# Side-chain swaps in a minibinder against a cupin domain-containing protein

The target is a cupin domain-containing protein from Actinomycetota, possibly one domain of it: MQTASTPTIHVGAIEVRFLVEAEDCHGAATVFECVVPADARVPAPHSHDAFEETVYGLEGVSSFTVDGDTHDIGPGEAICIRRGQVHHFVNQGRTDAKFLSVATPGIFGPAYFREIRDVLAASAGGPPDVAALVEVMRRHGLTPA

The starting minibinder is: GEEELREKFKKMKAYVRKIAKKAKVEIPEEVLDRVEELLRQGKGKEAENYLLKFFKERGKGTPIVRMSLRFIIQYYQ

All structures and binding outcomes here are predictions, with no laboratory measurements behind them.

1. The first design swaps F to R at position 71 and Y to L at position 76, both in binder helix 4. F71 rests against target A44, P128, V130 and L133, and Y76 against target P127. The pair greatly underperforms the starting baseline in silico. No reliable binding pose emerges, possibly because a positive charge suits this nonpolar patch poorly.

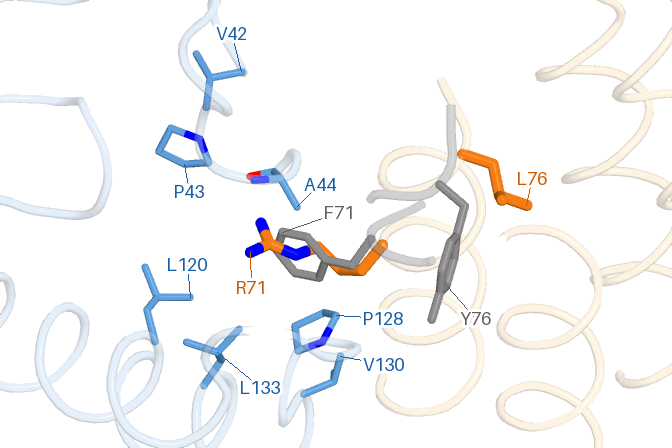
F to R at position 71 and Y to L at position 76 near target A44, P128 and L133, with old side chains gray, new ones orange and target residues blue. In every panel, a dashed line is a polar contact in that particular model; only those that persist from model to model count as bonds in the text.

2. Next come P to L at position 63 and Y to Q at position 75, also in helix 4. P63 touches target P144 and A145; Y75 contacts target R41, G126 and P127 and hydrogen-bonds to the G125 and G126 backbone. The result is a poorer predicted binder. L63 reaches target V134 and P144, but Q75 only grazes R41 and G125, suggesting that this target loop needs the ring's broad surface.

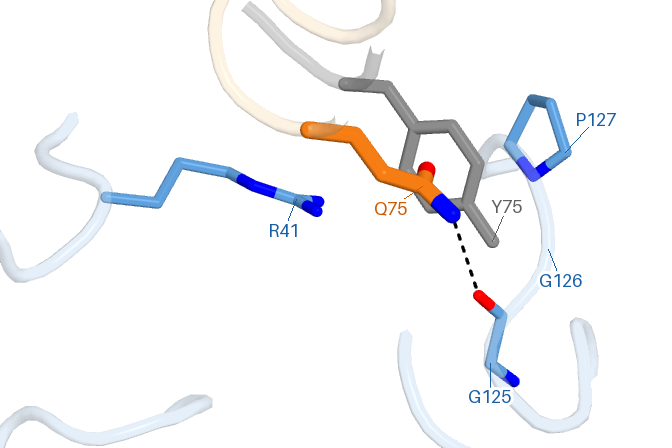
Y to Q at position 75, beside target R41, G125, G126 and P127.

3. This design swaps M to L at position 67 and F to D at position 71. In mid-helix 4, M67 contacts target A44, V130, L133, M137 and P144, overlapping the patch under binder F71. The combination is predicted to be severely damaging. The complex cannot be modelled confidently; burying aspartate's charge or losing methionine's reach could be responsible.

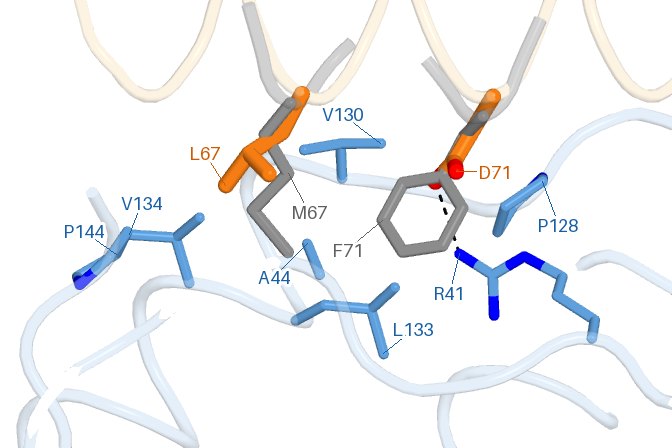
M to L at position 67 and F to D at position 71, near target A44, V130 and L133.

4. The swaps here are R to E at position 70 and F to E at position 71. R70 leans on target P45, while F71 covers the neighboring nonpolar patch. They are predicted to be tolerated, with little overall change, and the baseline stays. E70 makes no lasting contact, but E71 still touches target P128 and V130 and forms a salt bridge with R41, which may offset the lost packing.

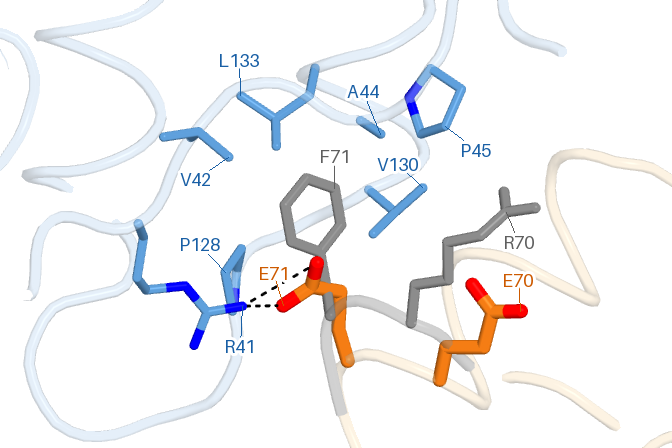
R to E at position 70 and F to E at position 71, near target R41, P45 and P128.

5. R to M at position 66 accompanies Q to N at position 74. R66 hydrogen-bonds to the backbone of target A145, and Q74 lies against target R41. This design underperforms in silico. N74 still meets R41, whereas M66, whose side chain cannot donate a hydrogen bond, loses touch with the target. Binder F71 and Y75 also shed contacts, so the cost may be distributed.

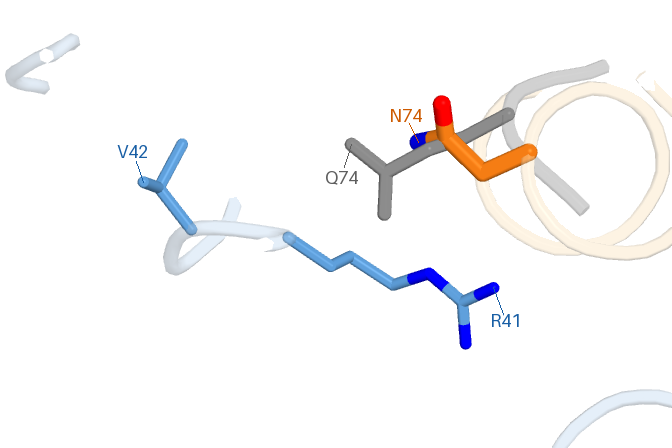
Q to N at position 74, beside target R41 and V42.

6. This design combines I to Y at position 64 with R to F at position 66. I64 touches V134 on the target's helix, and R66 bonds to target A145. It is a poorer predicted binder. Y64 shifts to target V130 and A131, and F66 only brushes A145. The missing hydrogen bond or an awkward fit of the rings may explain the decline.

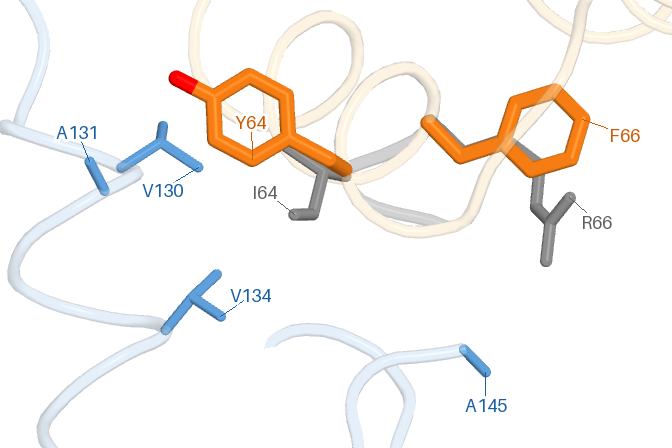
I to Y at position 64 and R to F at position 66, near target V130, A131, V134 and A145.

7. Y to D at position 15, in helix 1, comes with R to F at position 70. Y15 contacts target P127, and R70 target P45. The design outperforms the baseline by a wide margin in silico, and both swaps carry forward. D15 hardly reaches P127, but F70 spreads across target P43, A44 and P45, and binder Q74 gains a hydrogen bond to the target's V42 backbone. Aromatic rings stack well against proline, making F70 the likelier contributor, although neither swap is tested alone.

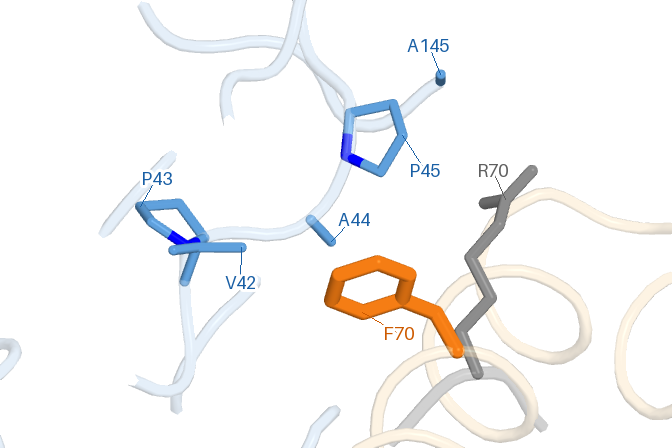
R to F at position 70, beside target P43, A44 and P45.

8. The new baseline receives Y to V at position 75 and Y to I at position 76. Y75 contacts target R41 and G125 through P127, hydrogen-bonding to R41 and G125, while Y76 touches P127. Predicted binding is far poorer. V75 retains only its packing against R41, and I76 disengages. Short, branched side chains probably cannot span this target loop.

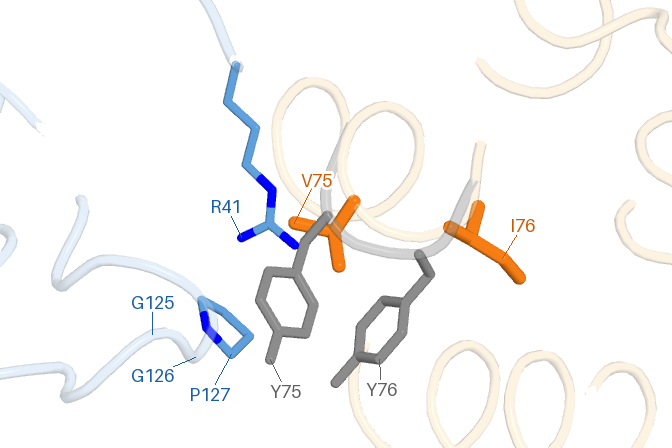
Y to V at position 75 and Y to I at position 76, near target R41 and P127.

9. Here I to V at position 64 joins F to M at position 70. I64 meets target V134, and F70 covers target P43 through P45. In silico, the design underperforms badly. V64 skims the target helix, M70 holds only target A44, and binder Q74 loses its hydrogen bond. Hydrophobicity alone seems insufficient at position 70, though the shorter valine may contribute.

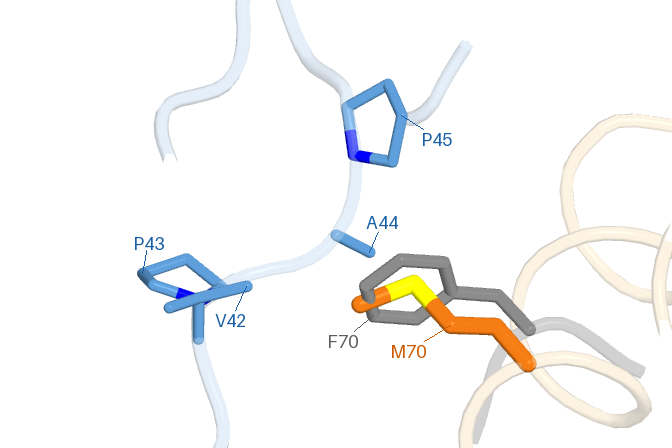
F to M at position 70, beside target P43, A44 and P45.

10. The next swaps are F to I at position 71 and Q to W at position 74. F71 now contacts target A44, P128 and L133; Q74 touches target R41 and bonds to V42. Together they are predicted to be highly damaging. I71 meets target P128 and V130 but misses A44 and L133, while W74 keeps R41 without the V42 bond. Both changes plausibly loosen the hold on that loop.

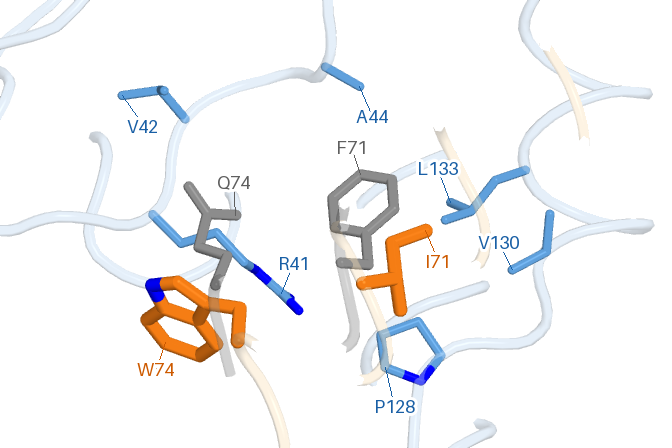
F to I at position 71 and Q to W at position 74, near target R41, V42 and P128.

11. M to I at position 67 is paired with Q to E at position 74. In the baseline, M67 nestles among target A44, V130, V134, M137 and P144, and Q74 bonds to target V42. This is a much poorer predicted binder. Its placement is too uncertain to read contacts from, but isoleucine may fit badly where flexible methionine sits, and glutamate lacks glutamine's amide donor.

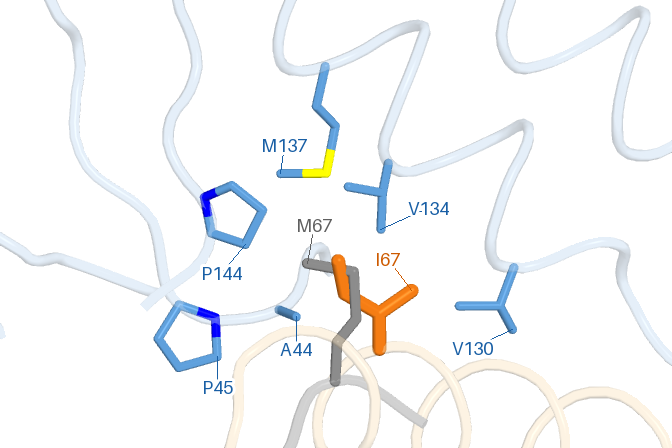
M to I at position 67, among target A44, V130, M137 and P144.

12. This design swaps R to L at position 66 and Q to R at position 74. R66 only grazes target A145 in this baseline, while Q74 engages target R41 and V42. It underperforms heavily in silico. No dependable pose results, so repulsion between binder R74 and target R41 is only a possible explanation.

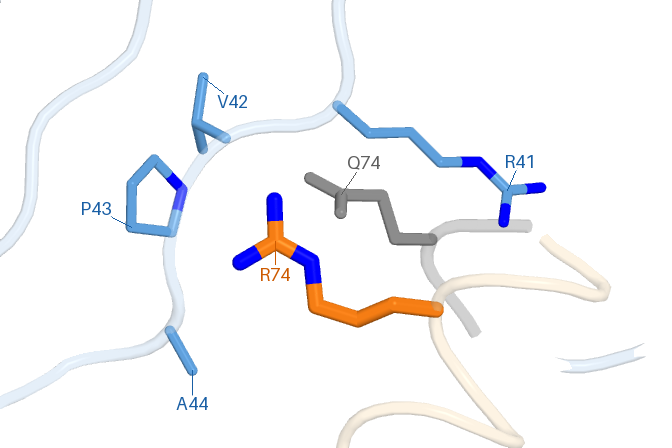
Q to R at position 74, beside target R41 and V42.

13. M to R at position 67 comes with F to R at position 70. M67 occupies the patch around target M137 and P144, and F70 lies along target P43 through P45. The pair is predicted to be very damaging. Contacts cannot be assigned confidently, but the design gives up the ring and probably forces a charge into nonpolar surroundings at position 67.

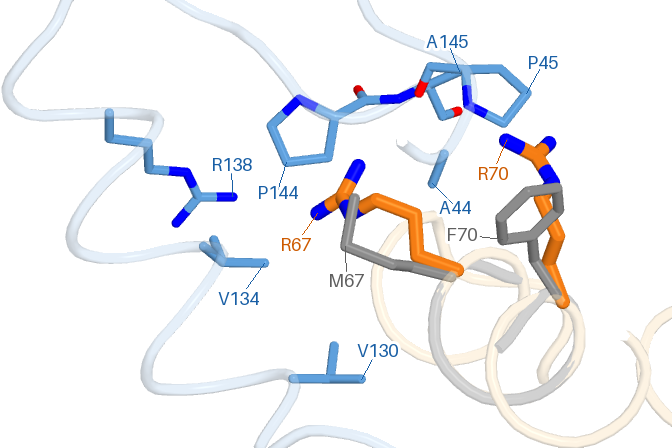
M to R at position 67 and F to R at position 70, laid onto the baseline's pose near target A44, P45 and P144.

14. Adjacent residues change here: M to V at position 67 and S to I at position 68. M67 bridges the target's helix and P144, while S68 lightly touches target V130. The design is a far poorer predicted binder. It has no trustworthy pose; valine may be too short to replace methionine, and isoleucine may crowd serine's space.

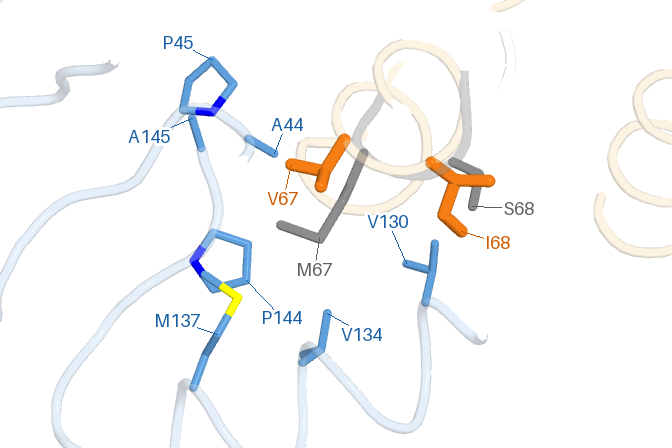
M to V at position 67 and S to I at position 68, laid onto the baseline's pose near target V130, M137 and P144.

15. S to W at position 68 accompanies Q to F at position 74. S68 sits at the edge of target V130, and Q74 meets target R41 and V42. In silico, this design greatly underperforms. Its binding geometry is unresolved, but phenylalanine cannot supply glutamine's hydrogen bond, and tryptophan may be too bulky.

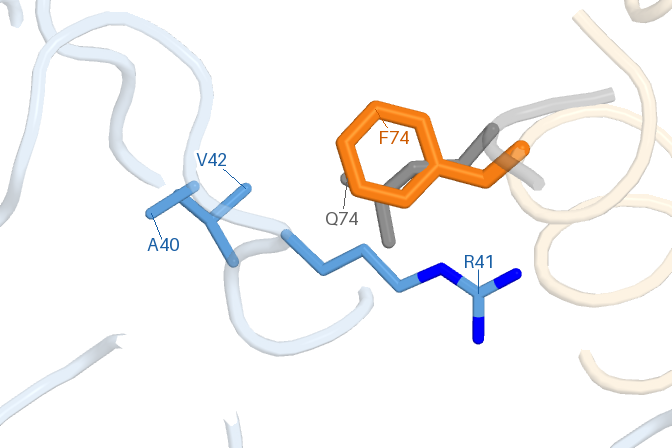
Q to F at position 74, beside target A40, R41 and V42.

16. The swaps are I to V at position 19, in helix 1, and I to T at position 64. I19 has no persistent target contact, and I64 touches target V134. Both together are predicted to be tolerated, about level with the baseline, which is kept. V19 stays off the interface and T64 just brushes target V130, suggesting that packing from position 64 is dispensable.

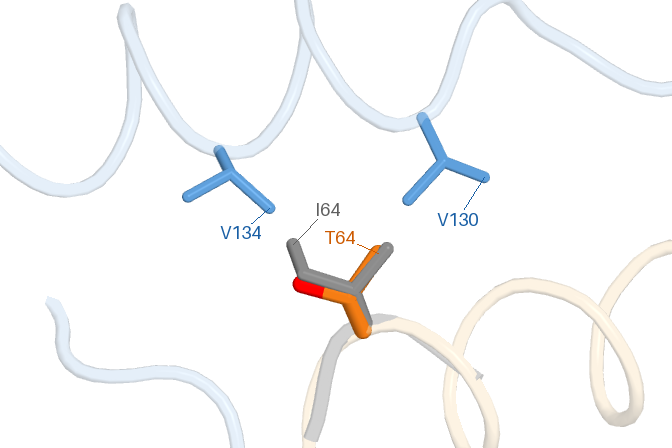
I to T at position 64, near target V130 and V134.

17. P to D at position 63 joins I to A at position 64. P63 grazes target P144, and I64 rests on target V134. The outcome is a much poorer predicted binder. D63 gains a salt bridge with target R138, and A64 skims V130 much as threonine does, so the contacts do not explain the drop.

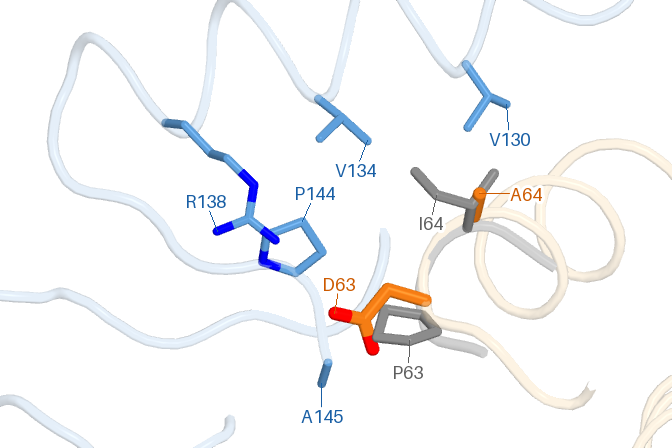
P to D at position 63 and I to A at position 64, near target V134, R138 and P144.

18. This design swaps S to G at position 68 and Q to E at position 74. S68 brushes target V130, while Q74 contacts target R41 and bonds to V42. The combination is predicted to be strongly damaging. Both new residues keep those modelled contacts, leaving the cause unclear. Glycine may destabilize helix 4, or a negative charge may sit poorly beside the target backbone.

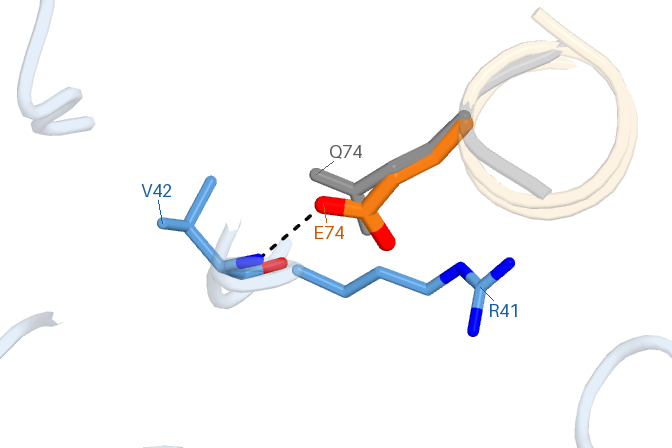
Q to E at position 74, beside target R41 and V42.

19. E to L at position 48, in helix 3, comes with F to Y at position 71. E48 makes no stable target contact, and F71 touches target A44, P128 and L133. The pair is predicted to be advantageous and enters the baseline. L48 remains off the interface, while Y71 keeps the ring's contacts, adds target P43 and hydrogen-bonds to the A44 backbone. Binder F70 also reaches target V42. The added hydroxyl is a plausible cause, though L48 may help indirectly.

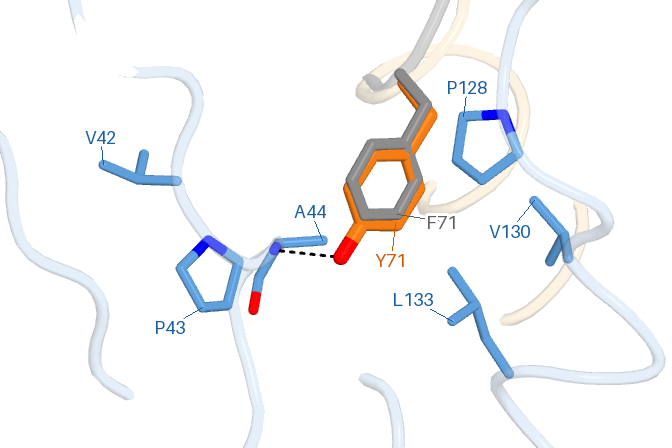
F to Y at position 71, among target P43, A44, P128 and L133.

Design 19 is the best overall and a far better predicted binder than the start. It carries D15, L48, F70 and Y71: GEEELREKFKKMKADVRKIAKKAKVEIPEEVLDRVEELLRQGKGKEALNYLLKFFKERGKGTPIVRMSLFYIIQYYQ

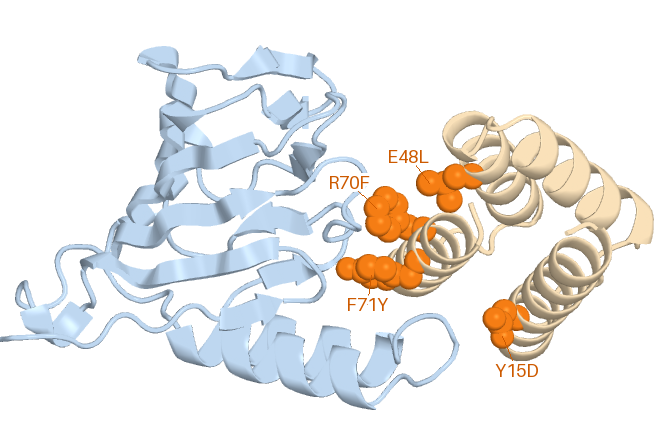
The final complex, with the target pale blue, the binder pale orange and side chains that differ from the start as orange spheres.

Against this target, the predictions favor an interface carried by binder helix 4, chiefly positions 67, 70, 71, 74 and 75. They favor flexible methionine at 67, reaching among target A44, V130, M137 and P144; phenylalanine at 70, lying along target V42 through P45; and tyrosine at 71, combining nonpolar packing with a hydrogen bond to the target backbone. Glutamine suits 74, beside target R41 and V42, and tyrosines suit 75 and 76, against the target loop around P127.

Position 64 accepts threonine, and glutamates at 70 and 71 together roughly match the starting design. Because the swaps come in pairs, individual penalties are inferred, but the predictions argue against branched or charged residues at 67, replacing S68 or Q74, giving up R66, and removing the rings at 70 and 75.